# Shaping a minibinder against a tail assembly chaperone

The starting design is a 74-residue, three-helix minibinder, modelled against a tail assembly chaperone from Candidatus Desulfatibia profunda.

Target sequence (possibly a single domain): MDIETISELIAEGALFDSRGFSIVKVTKDGISQSKKLPIKSTGVAEFQEKLSGKAPKPPRTFERIKKDSDEGRKMGLKHDQMMTVFDVTDDEYVNALEKHTQEFLWQIAIFALDLKWKKADGNEAKTFDEKKEVLKSNGITGHHIDKIYNDVILLTQFAEDRQDFLSKNS

Starting design: MSRLEKILEKADNVIEDLKEQGYYNSKFSVFASLVIALLIKEFKESSDPNDPSDERIFRLFMKFLEKIKKRYKR

Predicted starting complex, target first:
Amino acid sequence: MDIETISELIAEGALFDSRGFSIVKVTKDGISQSKKLPIKSTGVAEFQEKLSGKAPKPPRTFERIKKDSDEGRKMGLKHDQMMTVFDVTDDEYVNALEKHTQEFLWQIAIFALDLKWKKADGNEAKTFDEKKEVLKSNGITGHHIDKIYNDVILLTQFAEDRQDFLSKNS
Amino acid sequence: MSRLEKILEKADNVIEDLKEQGYYNSKFSVFASLVIALLIKEFKESSDPNDPSDERIFRLFMKFLEKIKKRYKR
């Protein structure tokens, strides 16, 4: 599938349509080409919140806060106190969160890409994994996904600012 | 500004500073944002009026960033 074919969109339909483009540089057969990928902001913020809610949680530990410690004095403790603390430096947690974050970027980028998703056999790519493979087979890598994600976030912020402006001036 | 908004602003400033130092890509920014949001949520769910201050949340966040910043060095 040629990524140039799937990126050609003319989106001039709605006055308040939050659509845009992400431009990525793809190298194919030693030749670099800029590709203009259509993106949308519709539903992105809600989807991002849903994915954030699925993030791994750190293990809970207990820490004794002594009343005479710097922290105990700032808290005004009258006696030593056991408190629940989250171990955000736990290696298993950090690794799980990193894996979640890697998929998070791909999930947001794929959700926002306004493409006709076709596999190499001509059939529609329907699942996240199928769409991810369509992108990889067209030379899209992690650094392209970083670029697409940033452009989607900027588009989402722009769409929200425009809505706020229109609401206040109506 | 609420205490929550102040913590988020401090976290954003640290993330921006690390971007300028080259410890940075979009994955790092998302990674850090997820951790600070989780910390705020879990501490709010404690509901203890004697609970640790915004300083404790930020201290845990900074400890996390120090742990992982080498992973995202260019």

The binder's second helix lies along the target, with Ser26, Lys27, Val30, Phe31 and Leu34 facing a helical surface that includes target Leu97, Thr101, Phe104 and Tyr149. Farther along, binder Leu38 meets target Lys57 and Pro58. The third helix rests Phe64 on target Val88 and Leu97 and adds several salt bridges.

Structures here are computed, as is each verdict on binding; nothing is measured. Each design is built from and compared with the template, the best design so far. Substitutions always refer to the binder.

## Design 1

What happens with Val30Pro, Phe31His and Lys63Arg?

Prediction: Predicted affinity decreases sharply, and the template stays. No reliable binding arrangement emerges, so the new contacts are unknown. In the template, binder Val30 sits against target Thr101, Phe104 and Tyr149. Proline lacks the backbone hydrogen that a helix needs and plausibly distorts this stretch, though the other substitutions may contribute.

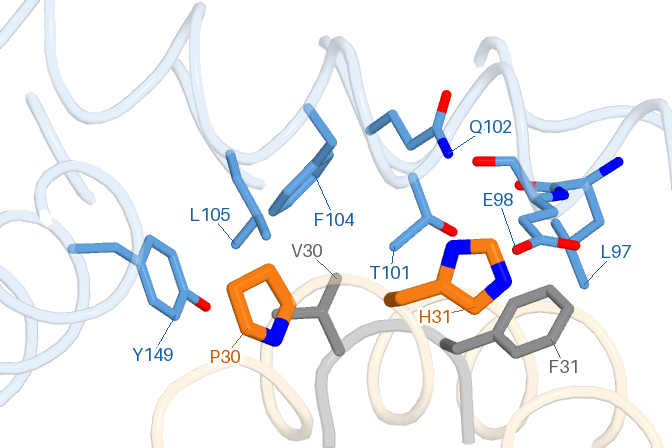
Phe31His and Val30Pro are laid onto the template's pose near target Leu97, Thr101 and Tyr149, with old side chains gray, new ones orange and target residues blue. Only one of the repeated predictions is pictured each time, with dashes for its possible hydrogen bonds; the description keeps to bonds found in a majority of the models.

## Design 2

How do Ser26Thr and Phe31Gln affect binding?

Prediction: Predicted binding is greatly improved, and this becomes the template. Binder Thr26 keeps serine's contact with target Tyr149 and hydrogen bond to Asn150, while also reaching Leu105 and Asp146. Binder Gln31 still lies against target Leu97 and Thr101 but leaves Glu98. Threonine's extra methyl may fill space, and glutamine may suit a partly polar patch; their contributions cannot be separated.

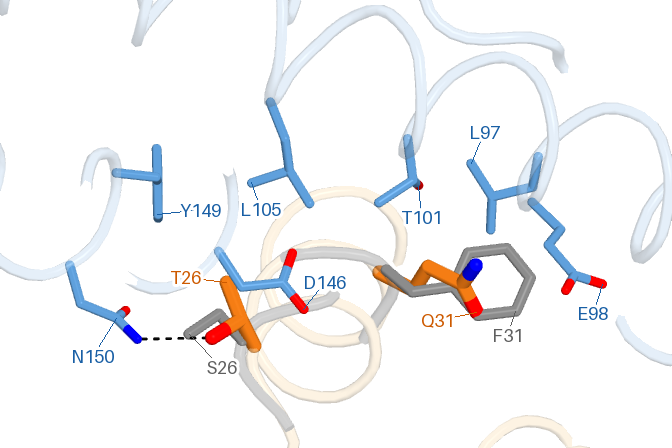
Ser26Thr and Phe31Gln appear with target Leu97, Thr101, Leu105, Tyr149 and Asn150.

## Design 3

What follows from Leu39Ser and Phe43Leu?

Prediction: The pair is expected to hurt and is dropped. In the second helix, binder Leu39 grazes target Val88, and binder Phe43 rests on target Phe86. Neither replacement holds a lasting contact. Lost hydrophobic packing is a likely cause, even though binder Leu60 now meets target Val88.

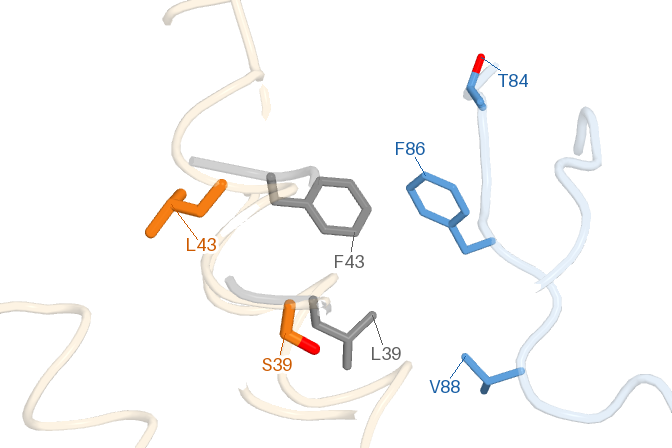
Phe43Leu and Leu39Ser are shown with target Thr84, Phe86 and Val88.

## Design 4

Do Lys27Arg and Leu39Phe change the picture?

Prediction: Predicted binding is reduced, so neither is kept. Binder Arg27 exchanges contact with target Gln102 for a salt bridge to Asp146, and binder Phe39 makes fuller contact with target Val88. These apparent gains do not explain the decline.

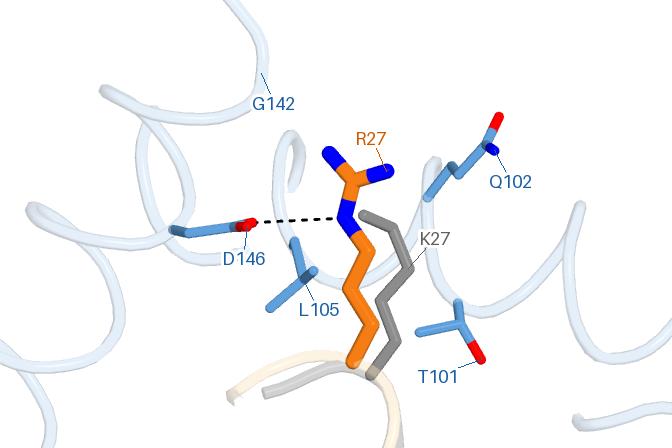
Lys27Arg is drawn beside target Gln102, Leu105 and Asp146.

## Design 5

What is the effect of Gln31Glu and Leu39Arg?

Prediction: Predicted affinity falls steeply, and the template stands. Binder Glu31 now touches target Glu98, where like charges may repel. Binder Arg39 only brushes target Phe86, bringing a charge toward a hydrophobic patch. Packing between binder Phe43 and target Phe86 also disappears, as does the salt bridge from binder Glu42 to target Lys57.

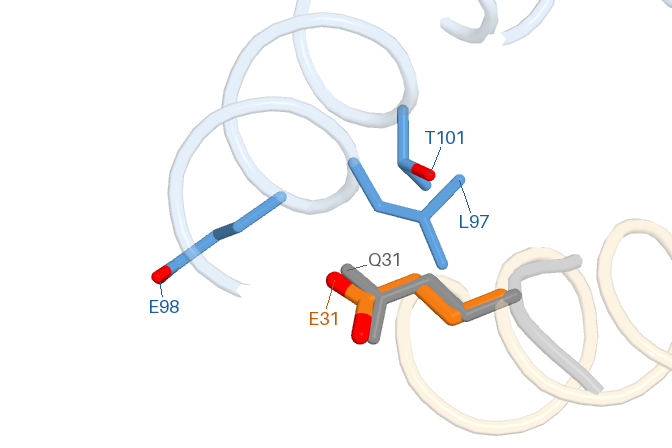
Gln31Glu appears with target Leu97, Glu98 and Thr101.

## Design 6

How does the binder fare with Leu38Ala and Leu39Ser?

Prediction: Together they are expected to hurt badly, and both are discarded. Binder Leu38 lies against the target loop at Lys57 and Pro58, whereas alanine only skims Pro56 and Pro58. Binder Ser39 remains marginally in touch with target Val88. Shortening two neighboring leucines probably removes too much nonpolar surface.

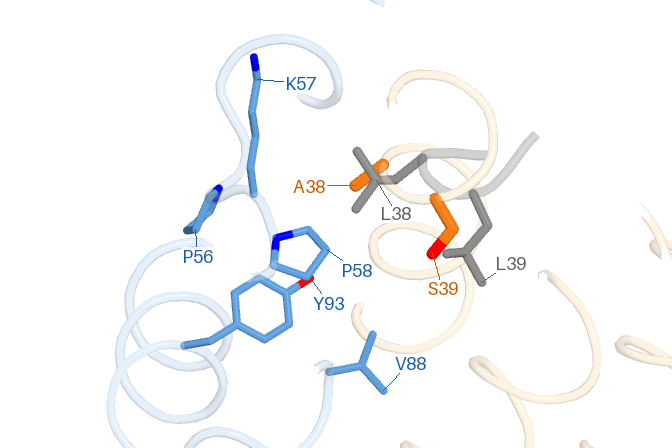
Leu38Ala and Leu39Ser are shown near target Pro56, Lys57, Pro58 and Val88.

## Design 7

What do Arg59Glu and Leu60Ser do in the third helix?

Prediction: Predicted binding is essentially unchanged, and the template is retained. Binder position 59 loses target Lys74, and position 60 trades packing on target Phe86 for faint contacts with Val85 and Val88. Binder Val35 and Leu39 settle against target Val88, which may compensate.

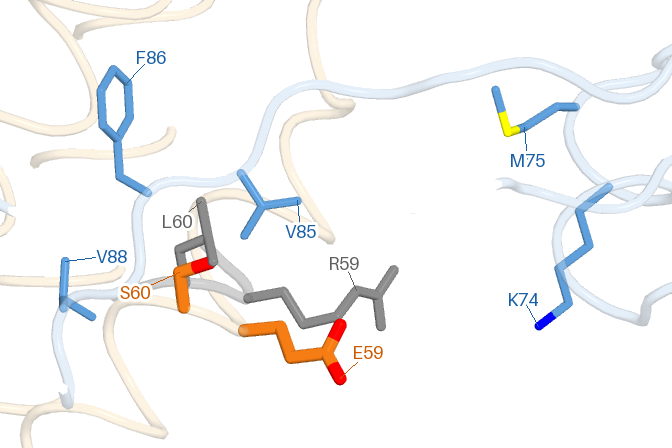
Arg59Glu and Leu60Ser appear with target Lys74, Val85, Phe86 and Val88.

## Design 8

Where do Leu38Thr and Phe64His lead?

Prediction: Predicted affinity increases, and both enter the template. Binder Thr38 keeps target Lys57 but releases Pro58. Binder His64 stays against target Val88, exchanges Leu97 for Tyr93, and hydrogen-bonds to the Val88 backbone. A ring that can both pack and hydrogen-bond may suit this loop, although the substitution is not tested alone.

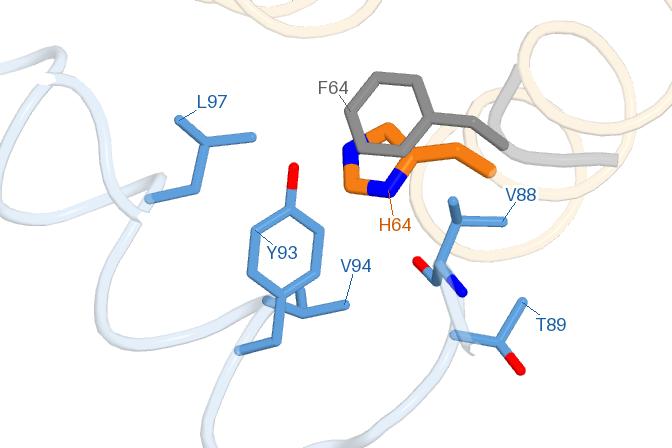
Phe64His is drawn with target Val88, Tyr93 and Leu97.

## Design 9

Do Glu9Asp and Tyr23Ile alter binding?

Prediction: Computed binding stays about level, and neither is adopted. These binder positions, in the first helix and a loop, make no persistent target contact before or after, which fits the result.

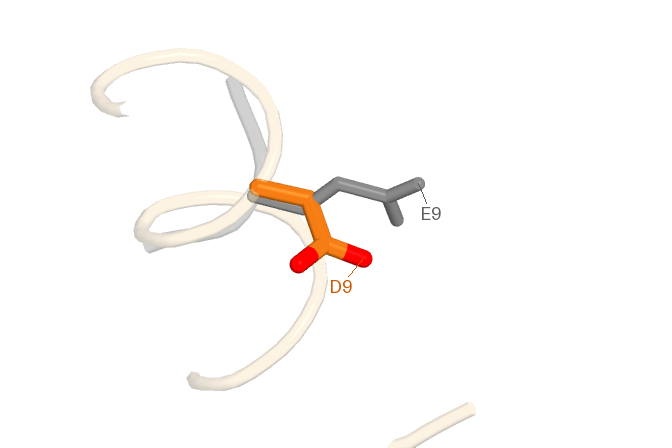
Glu9Asp is shown with no target residue near enough to draw.

## Design 10

What comes of Leu34Phe and Asp51Glu?

Prediction: Predicted affinity holds steady, leaving the template in place. Binder Phe34 keeps leucine's contacts with target Ser52, Leu97 and Phe104 and adds Ala55, His100 and Thr101. Binder loop position 51 loses target Met83, and binder Thr38 loses target Lys57. There seems to be room for a ring, without net benefit in this combination.

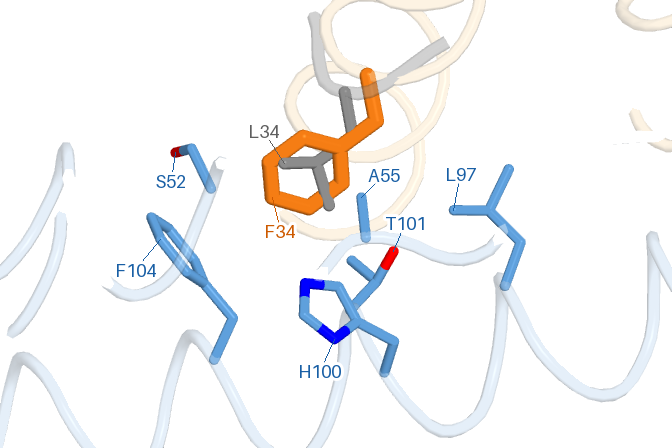
Leu34Phe appears among target Ser52, Ala55, Leu97, His100 and Phe104.

## Design 11

How do Leu34Arg, Glu42Ser and Arg59Trp perform?

Prediction: Little change in binding is expected, and the template remains. Binder Arg34 loses target Phe104 but hydrogen-bonds to Ser52 and still meets Leu97, its long stem perhaps standing in for leucine. Binder positions 42 and 59 give up salt bridges to target Lys57 and Glu71, respectively. Gains and losses may cancel.

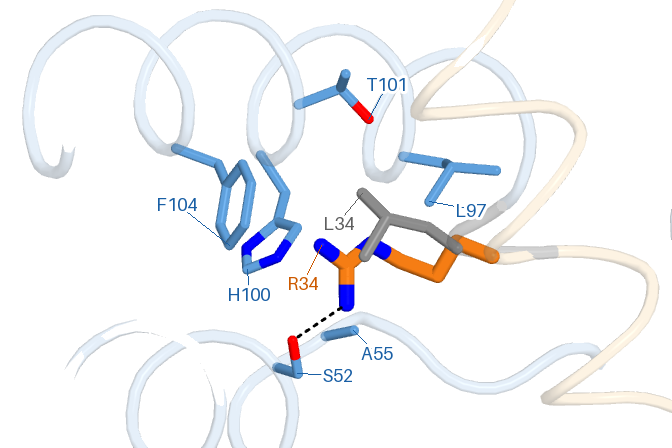
Leu34Arg is shown with target Ser52, Leu97, His100 and Phe104.

## Design 12

What about Lys27Arg, Arg56Ala and Leu60Lys?

Prediction: Predicted affinity decreases, and all three are set aside. Binder Arg27 gains a salt bridge to target Asp146 and a hydrogen bond to the Gly142 backbone. However, binder Ala56 loses arginine's contact with target Met75 and hydrogen bond to the Thr84 backbone, while binder Lys60 only grazes target Phe86 and Val88. These third-helix losses may outweigh the new bonds.

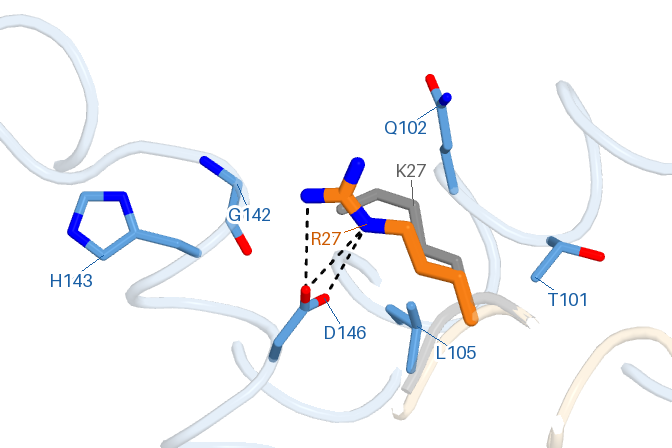
Lys27Arg appears near target Leu105, Gly142 and Asp146.

## Design 13

What results from Pro52Trp, Arg59Tyr and Lys63Asn?

Prediction: Predicted binding is about the same, so none carries forward. Binder loop position 52 shifts from target Met75 to Thr84. Binder Tyr59 replaces a salt bridge with packing against target Glu71 and Lys74, and binder Asn63 loosens contact with target Val88 and Thr89. The original contacts appear replaceable.

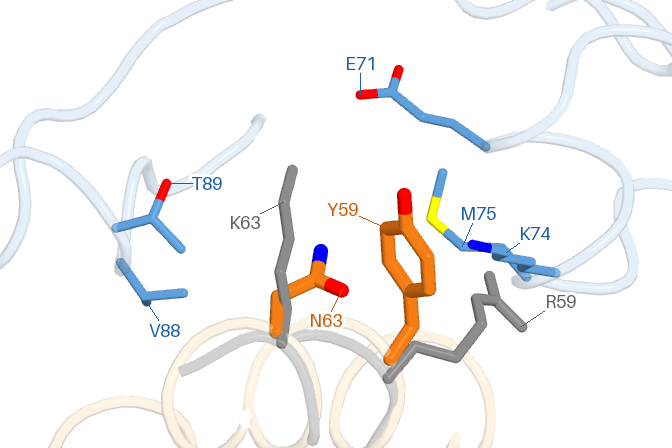
Arg59Tyr and Lys63Asn are drawn with target Glu71, Lys74, Val88 and Thr89.

## Design 14

How does binding respond to Asp12Met, Val35Asn and Lys63Gln?

Prediction: The trio is expected to help and forms the new template. Binder Val35 hardly reaches target Tyr93 and Leu97, whereas asparagine's amide hydrogen-bonds to Tyr93. Binder Met12 has no lasting target contact, and Gln63 only brushes target Val88 and Thr89. The new hydrogen bond is a plausible explanation, though its effect is not isolated.

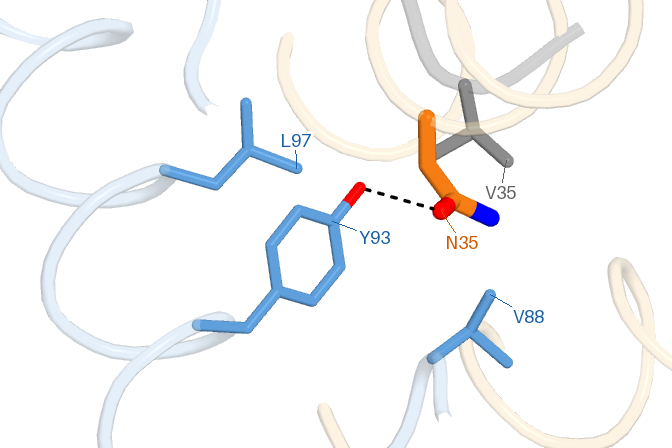
Val35Asn is shown beside target Val88, Tyr93 and Leu97.

## Design 15

What do Gln31Met and Asp48Lys bring?

Prediction: Predicted affinity is roughly unchanged, and the template stays. Binder Met31 covers target Leu97, Glu98 and Thr101 as glutamine does, suggesting that the amide is dispensable. Binder position 48 loses its hydrogen bonds to target Thr84, perhaps offset by new bonds from binder Lys27 to target Glu98 and Gln102.

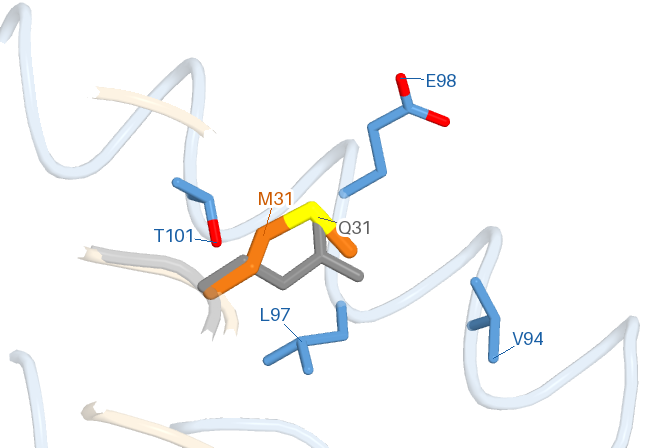
Gln31Met appears with target Leu97, Glu98 and Thr101.

## Design 16

What happens with Leu34Gln, Asn50Leu and Gln63Glu?

Prediction: Predicted binding is severely reduced, and the design is dropped. The binder cannot be placed with confidence, so any explanation is tentative. Its Gln34 may cover target Leu97 and Phe104 poorly, and its Leu50 side chain cannot hydrogen-bond to target Gln81 as asparagine does. Since binder position 34 tolerates arginine in design 11, polarity there is not a sufficient explanation.

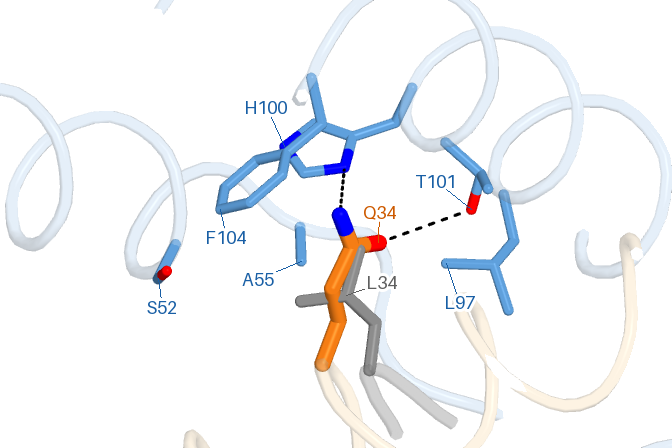
Leu34Gln is drawn near target Ser52, Leu97 and Phe104.

## Design 17

How do Glu42Ser and Leu60Gln fare together?

Prediction: Predicted affinity decreases greatly, and neither is kept. No dependable bound structure emerges. Serine cannot keep binder Glu42's salt bridge to target Lys57, and glutamine puts a polar group where binder Leu60 skims target Phe86 and Val88. Yet each position tolerates serine in an earlier combination, so the size of the loss is unexplained.

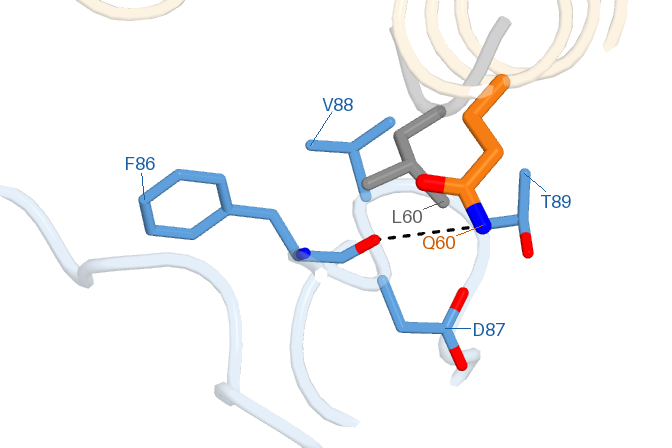
Leu60Gln is shown with target Phe86, Asp87, Val88 and Thr89.

## Design 18

What is the effect of Arg3Gly, Lys27Ser and Lys41Arg?

Prediction: Predicted binding is improved, and all three are kept. Binder Lys41 scarcely reaches target Gly53, but arginine, with more hydrogen-bond donors, engages both the side chain and backbone of target Ser52. Binder Ser27 gives up target Leu105 and the Asp146 salt bridge, and hydrogen-bonds to Gln102. Binder position 3 has no steady contact either way. The new hydrogen bonds may share the credit with a salt bridge gained between binder Glu42 and target Arg60.

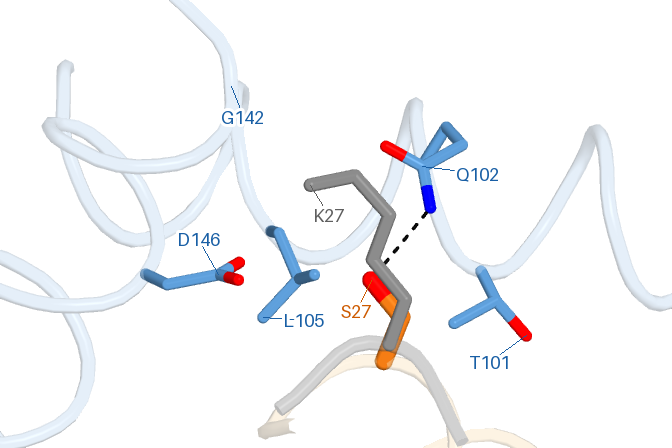
Lys27Ser appears with target Gln102, Leu105 and Asp146.

## What this target wants from a binder

Design 18 is the best overall, with a confidently modelled interface and predicted binding far better than the start. It combines the substitutions of designs 2, 8, 14 and 18.

Final design: MSGLEKILEKAMNVIEDLKEQGYYNTSFSVQASLNIATLIREFKESSDPNDPSDERIFRLFMQHLEKIKKRYKR

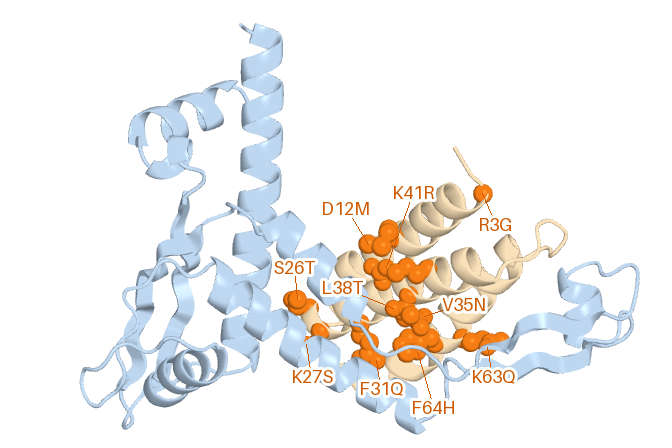
The whole final complex shows the target in pale blue and the binder in pale orange, with side chains that differ from the start as orange spheres.

The predictions favor a second helix with hydrophobic anchors: binder Val30 and Leu34 near target Phe104, binder Leu39 on target Val88, and binder Phe43 on target Phe86. Binder position 34 also accepts phenylalanine or arginine, while position 31 suits a flexible, uncharged glutamine or methionine.

Around these anchors, they favor hydrogen-bonding side chains: binder Thr26, Ser27, Asn35, Arg41 and His64, paired respectively with target Asn150, Gln102, Tyr93, Ser52 and the Val88 backbone. Each arrives with other substitutions, so its individual value is inferred. Binder Glu42, Lys67 and Arg71 supply complementary charges, whereas position 59 tolerates varied side chains.

The predictions disfavor combinations that put proline at binder position 30, an acid at 31, arginine at 27, alanine at 38, or glutamine at 34 or 60. Every design that replaces binder Leu39 also loses predicted affinity. Overall, they favor preserving the helix and its hydrophobic packing, then adding well-placed hydrogen bonds around it.